Target, an ABM domain-containing protein from Bacteroidota: MISVIVTYQIKPEFVEQNKENIQAFLNDFEQLDASKFKYNVFVKEDGVSFVHYSQYSDEEMQNMLLNIKSFKAFQQMRDESGLNDSHRVEILQSIGSKGNLG

Starting nanobody, numbered sequentially: QWQLVESGGGLVQAGGSLRLSCTASGFSISIIGMGWYRQTAGNEREWVALIIDDGITNYADSVKGRFTISRDNAKNTVYLQMNSLKPEDTAVYYCTARVEIGPYRARKYWGQGTPVTVSS

Predicted complex (target, then binder):
Amino acid sequence: MISVIVTYQIKPEFVEQNKENIQAFLNDFEQLDASKFKYNVFVKEDGVSFVHYSQYSDEEMQNMLLNIKSFKAFQQMRDESGLNDSHRVEILQSIGSKGNLG
Amino acid sequence: QWQLVESGGGLVQAGGSLRLSCTASGFSISIIGMGWYRQTAGNEREWVALIIDDGITNYADSVKGRFTISRDNAKNTVYLQMNSLKPEDTAVYYCTARVEIGPYRARKYWGQGTPVTVSS
């Protein structure tokens, strides 16, 4: 089990494009085995700070997801938009989880 | 050693065209993202265009419809075709490469720049 949190801030003028890019790769993730990953994206109340929280059964699933073309396009567009050194990645150790939402 | 070398800049009249070239050495452009930035005097570098994979492209609003980014993997070269040039396009143009150095990390490499002057 691999758990990752990614955080970054986007310039206001890029926010709508960033959301569109995220929706594009979320749609393409439908081709992946949904039992082997979870991927959640949030924007904070400031409207410009994004949080991506993801989990993978193994490195193979993680690599498949990271190599989807729409995901790579998202990463490059985000990075080229100017992150002003805000991009952070943390590998997390899972302790546990409880509950399901409908 | 990774190198990006731009060429094709110069002086052109408003309404004219230029094609910038960027040749990479020490790596293949076919597996990384390539792009162009520009910088006017006294300002920060401004993103202009990017190209990734099999021709996924995007452009800054200020150049959309006038500029086209393309690549020739056999020549390891990226191009920026600049049409309908305006005086405000006057800048030093920089080629960039985004190289993945880990699952979530990338490093950006810069060329030396090629100056473009658009006279009214």

All structures and outcomes here are computational predictions, untested by experiment.

## Round 1

Problem: What do I51H in CDR2, with R98K and Y104G in CDR3, do to the starting nanobody?

Solution: It is predicted to bind worse. In the parent, Tyr104 packs against target Val4, Val6, Leu66 and Val89 and hydrogen-bonds to Gln62. Binder Arg98 forms a salt bridge with target Asp79, while Ile51 only grazes target Gln76. The variant cannot be placed reliably. Stripping a ring from a hydrophobic patch is a plausible cause, though any of the mutations could contribute.

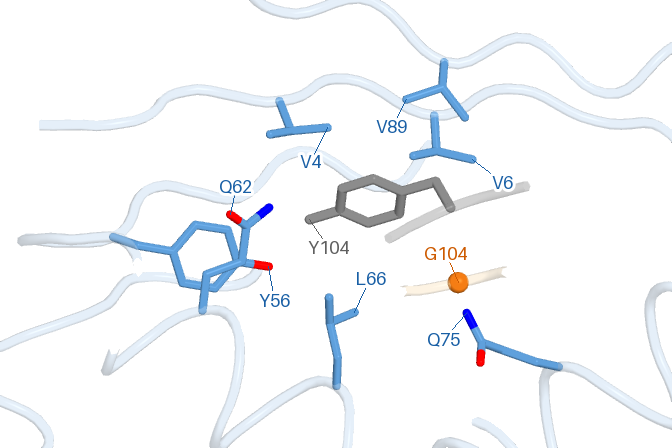
Y104G near target Val4, Val6, Leu66 and Val89, with the old side chain gray, the new orange and target residues blue. Only one of the repeated predictions is pictured each time, with dashes for its possible hydrogen bonds; the text counts only contacts that most of the models share.

## Round 2

Problem: How does Y104T fare alone?

Solution: Computed binding goes down, and no dependable pose emerges. Threonine keeps a hydroxyl, but is probably too short to cover the target's hydrophobic patch and reach Gln62.

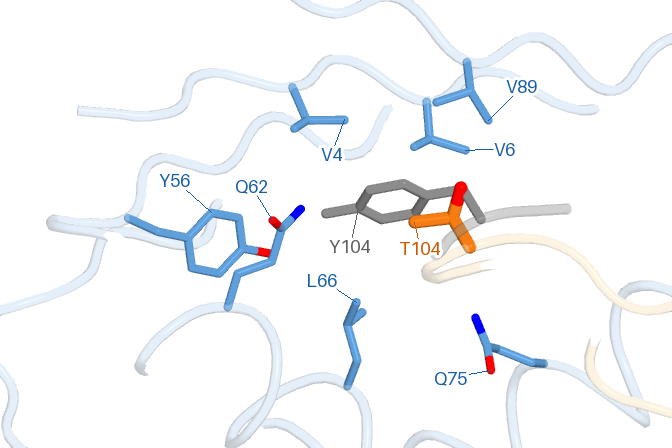
Y104T with target Val4, Val6, Gln62, Leu66 and Val89.

## Round 3

Problem: What follows from D53S in CDR2 and R105G in CDR3?

Solution: The pair is predicted to be harmless but no help, so the parent stays. Binder Asp53 only brushes target Lys69, and Ser53, Arg105 and Gly105 make no lasting contact, so little appears lost or gained.

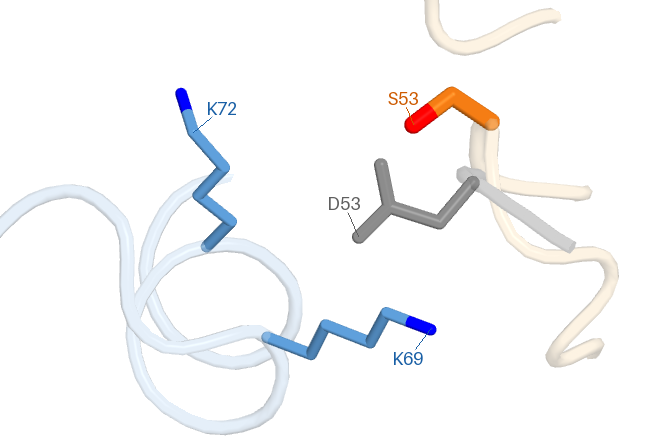
D53S near target Lys69 and Lys72.

## Round 4

Problem: What happens when N58Y in CDR2 accompanies Y104M?

Solution: The mutations are predicted to diminish binding, leaving the pose uncertain. The parent's Asn58 rests against target Met77. At binder position 104, methionine is hydrophobic but lacks tyrosine's flat ring and hydroxyl, which may explain the loss, although the bulkier Tyr58 could also interfere.

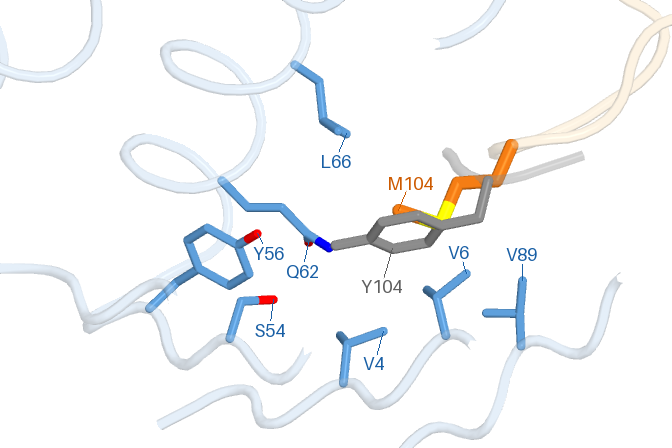
Y104M with target Val4, Val6, Gln62, Leu66 and Val89.

## Round 5

Problem: How do G33A in CDR1 and I52T in CDR2 affect the design?

Solution: It is predicted to bind better and becomes the parent. Gly33 hardly reaches Gln76 on the target's helix, whereas Ala33 packs against it. Binder Thr52 keeps isoleucine's contacts with target Ala73 and Gln76 but gives up Lys72. An added methyl and a smaller, more polar neighbour may fit this partly polar surface more closely, though neither mutation is tested alone.

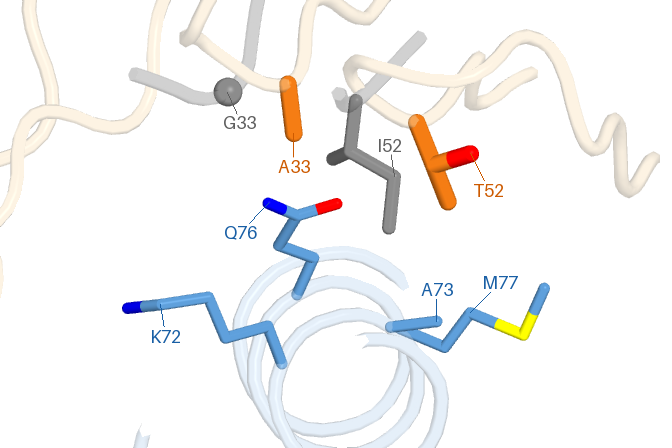
I52T and G33A beside target Lys72, Ala73, Gln76 and Met77.

## Round 6

Problem: What do A33D and the CDR3 mutation T96R do to this parent?

Solution: Computed binding goes down sharply, with no reliable pose. Aspartate puts a charge where binder Ala33 meets target Gln76, and arginine greatly enlarges binder Thr96, which has no stable target contact. Burying charge or crowding the interface could be responsible.

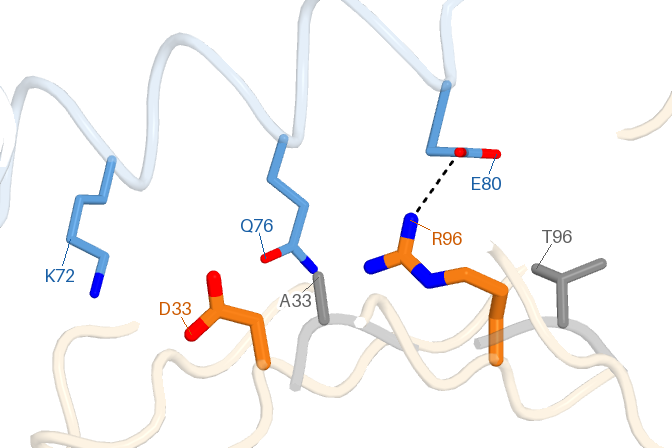
A33D and T96R near target Lys72, Gln76 and Glu80.

## Round 7

Problem: What comes of A33L, D53K and Y104V, one in each CDR?

Solution: The variant is predicted to bind far worse. Its placement is unresolved, but valine presumably cannot span the patch that binder Tyr104 covers. Leucine may also crowd target Gln76, which the parent's Ala33 lies against and Asp53 skims.

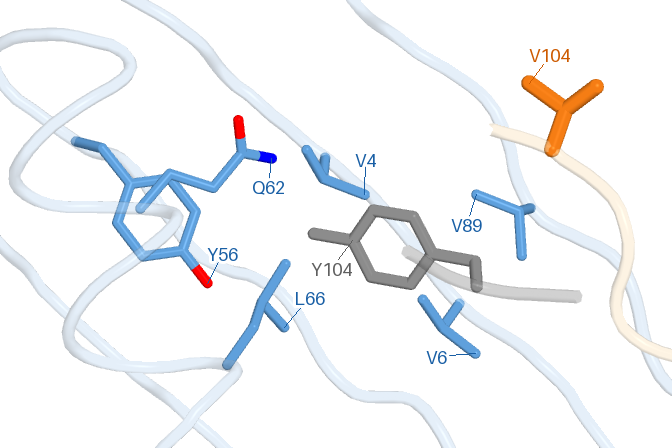
Y104V, overlaid on the parent's pose, with target Val4, Val6, Leu66 and Val89.

## Round 8

Problem: What is the effect of K108Y in CDR3?

Solution: This mutation is predicted to be very harmful. Binder Lys108 forms a salt bridge with target Glu80, and the variant finds no convincing pose. A rigid, neutral ring probably suits this acidic spot less than a flexible, positive side chain.

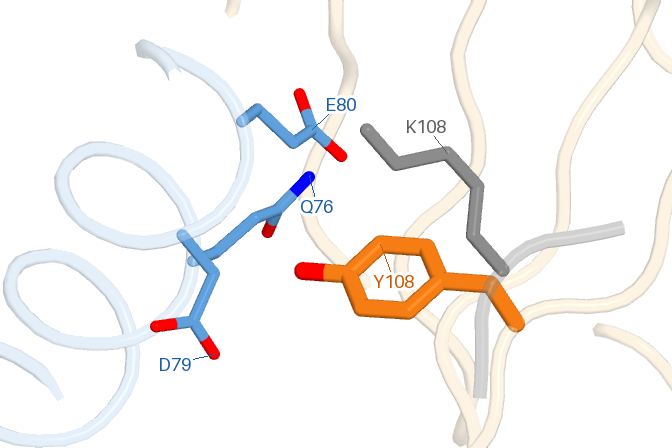
K108Y near target Gln76, Asp79 and Glu80.

## Round 9

Problem: How does L50F in CDR2 fare alongside R98S and E100Y in CDR3?

Solution: Together they are predicted to diminish binding. Binder Phe50 keeps target Met77 but trades Glu80 for Gln76. Ser98 hydrogen-bonds to target Gln76, replacing arginine's broad packing and salt bridge to Asp79. Tyr100 meets target Gln75 and hydrogen-bonds to Asp79, but loses glutamate's bridge to Lys72. Binder Asp53 and Asp54 now pair with that lysine, and Trp47 reaches target Met77, yet these gains apparently do not repay the losses.

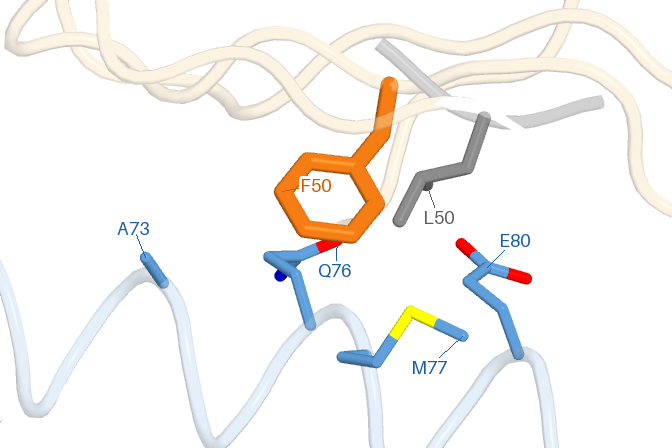
L50F beside target Ala73, Gln76, Met77 and Glu80.

## Round 10

Problem: What does reversing a CDR2 charge with D54K do?

Solution: Computed binding goes down. Both side chains lie against target Lys69, so packing alone does not explain it. Placing a positive charge beside that lysine probably introduces repulsion.

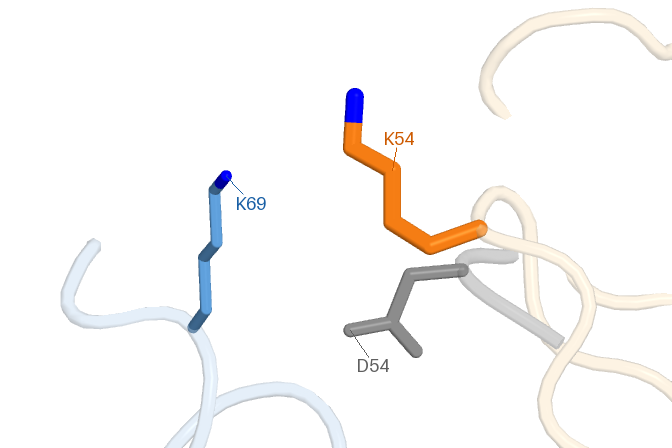
D54K beside target Lys69.

## Round 11

Problem: How does the parent respond to T96K and Y104F?

Solution: It is predicted to bind much worse, with no trustworthy pose. Phenylalanine retains the ring but lacks the hydroxyl for bonding to target Gln62. However, T96K again puts a long, positive side chain at binder position 96, so the hydroxyl's importance remains unsettled.

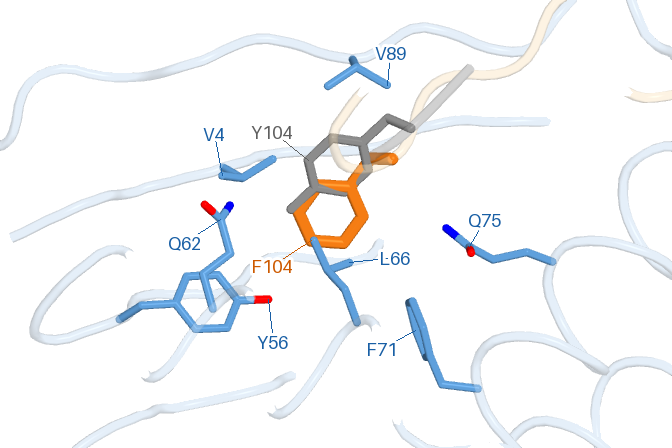
Y104F with target Val4, Gln62, Leu66 and Val89.

## Round 12

Problem: What results from R98Q with E100D?

Solution: The pair is predicted to be very harmful, and the pose becomes uncertain. The parent's Arg98 lies along target Gln75, Gln76, Asp79 and Glu80. Neutral glutamine cannot keep its salt bridge to Asp79, and the shorter Asp100 may fall short of target Lys72.

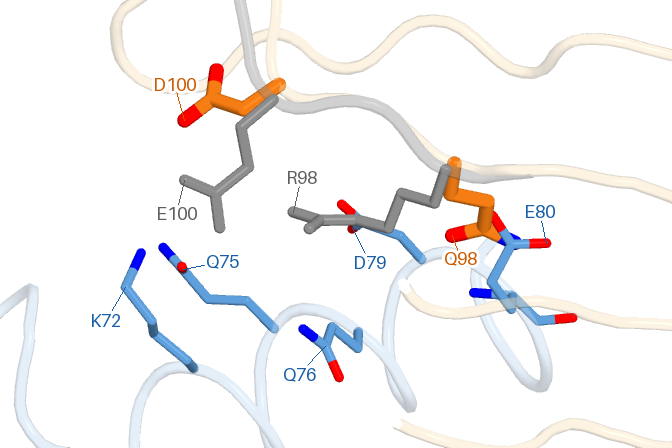
R98Q and E100D, overlaid on the parent's pose, near target Lys72 and Asp79.

## Round 13

Problem: What does D53S do alone in the current parent?

Solution: It is predicted to boost binding and is carried forward. Where Asp53 barely reaches target Gln76, Ser53 hydrogen-bonds to it, including through backbone. This seems to outweigh the lost contact between framework Trp47 and target Glu80. Round 3 shows no such gain, perhaps because Ala33 and Thr52 are needed to position the serine, or because R105G offsets it there.

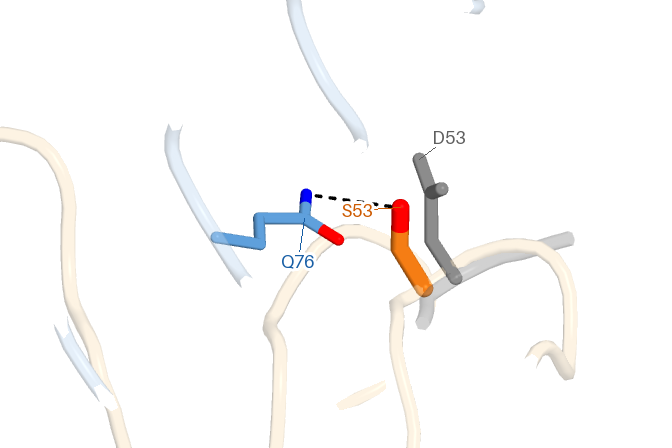
D53S beside target Gln76.

## Round 14

Problem: How do R98G and E100V change the picture?

Solution: Computed binding goes down steeply, and the variant has no settled placement. Neither glycine nor valine can form the parent's salt bridges to target Asp79 and Lys72. As in rounds 9 and 12, these charged positions seem important, but their contributions cannot be separated.

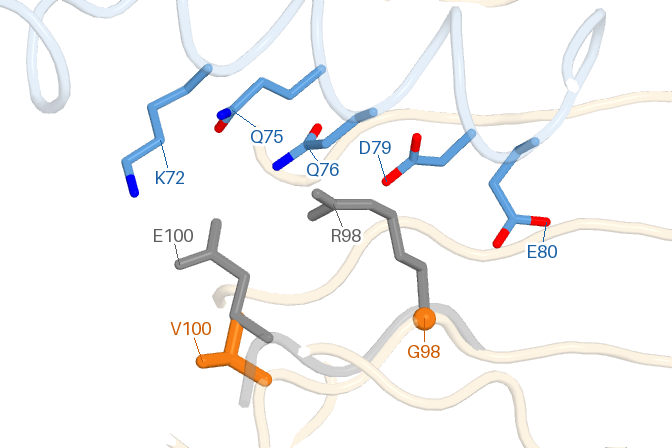
R98G and E100V, overlaid on the parent's pose, near target Lys72 and Asp79.

## Round 15

Problem: What happens with I31R in CDR1, plus D54P and Y104P?

Solution: The design is predicted to bind far worse, without a clear pose. Binder Ile31 and Asp54 only graze target Gln76 and Lys69, respectively. Losing Tyr104 from the hydrophobic patch is a likelier cause, and the prolines may also distort their loops.

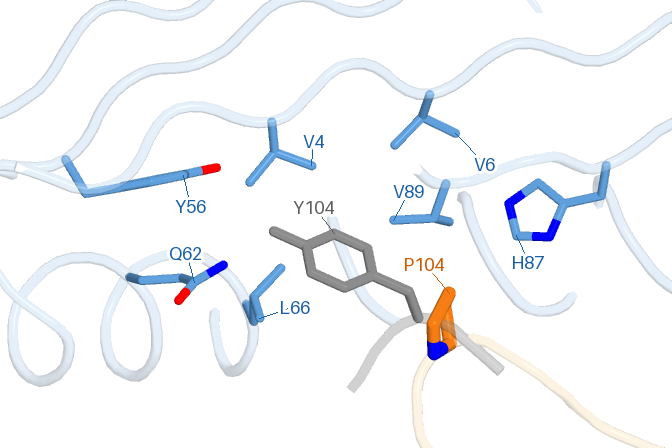
Y104P with target Val4, Val6, Gln62, Leu66 and Val89.

## Round 16

Problem: What do I32N in CDR1, N58A and R105Y do together?

Solution: They are predicted to be helpful and are kept. Unlike Arg105, binder Tyr105 packs against target His87 and Val89, plausibly extending the patch covered by Tyr104. Asn32 makes no lasting contact, and Ala58 only brushes target Phe14 and Met77. Elsewhere, binder Tyr37, Arg98 and Lys108 gain hydrogen bonds involving backbone with target Gly82, Glu80 and Asp79, respectively, while Lys108 loses its salt bridge. No single mutation can take the credit.

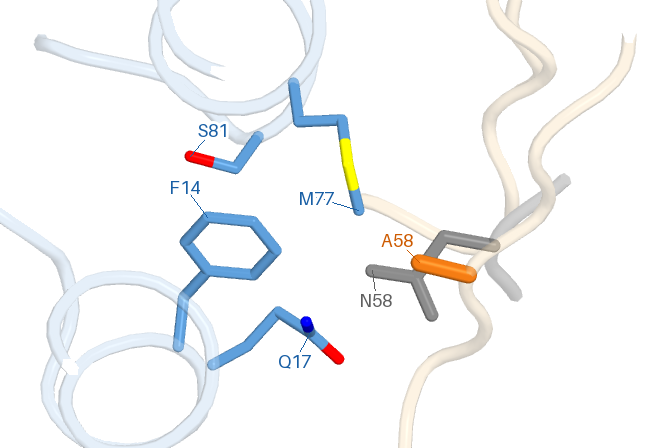
N58A near target Phe14, Gln17, Met77 and Ser81.

## What the target favors

The best design comes from round 16 and is predicted to bind far better than the start. It carries I32N, G33A, I52T, D53S, N58A and R105Y.

Final sequence: QWQLVESGGGLVQAGGSLRLSCTASGFSISINAMGWYRQTAGNEREWVALITSDGITAYADSVKGRFTISRDNAKNTVYLQMNSLKPEDTAVYYCTARVEIGPYYARKYWGQGTPVTVSS

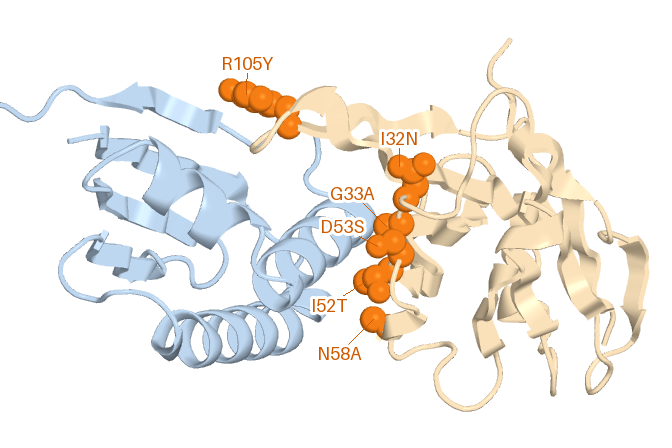
The final complex, with the target pale blue, the binder pale orange and mutated side chains as orange spheres.

The predictions favor tyrosine at binder position 104, covering target Val4, Val6, Leu66 and Val89 while bonding to Gln62. Every variant replacing it fares worse, though only Y104T is tested alone. A second aromatic ring at 105 appears to widen this contact.

Along the target's helix, they favor complementary charges: binder Arg98 for Asp79, Glu100 for Lys72, and Lys108 near Asp79 and Glu80, even without a salt bridge. Target Gln76 seems best surrounded by small residues, binder Ala33, Thr52 and hydrogen-bonding Ser53. Binder Trp47 and Leu50 add packing around target Phe14 and Met77.

The predictions argue against lysine at binder position 54 and tyrosine at 108. Less certainly, since these mutations come in combinations, they also discourage bulky or charged residues at 33, long positive ones at 96, and replacing Arg98 and Glu100 together.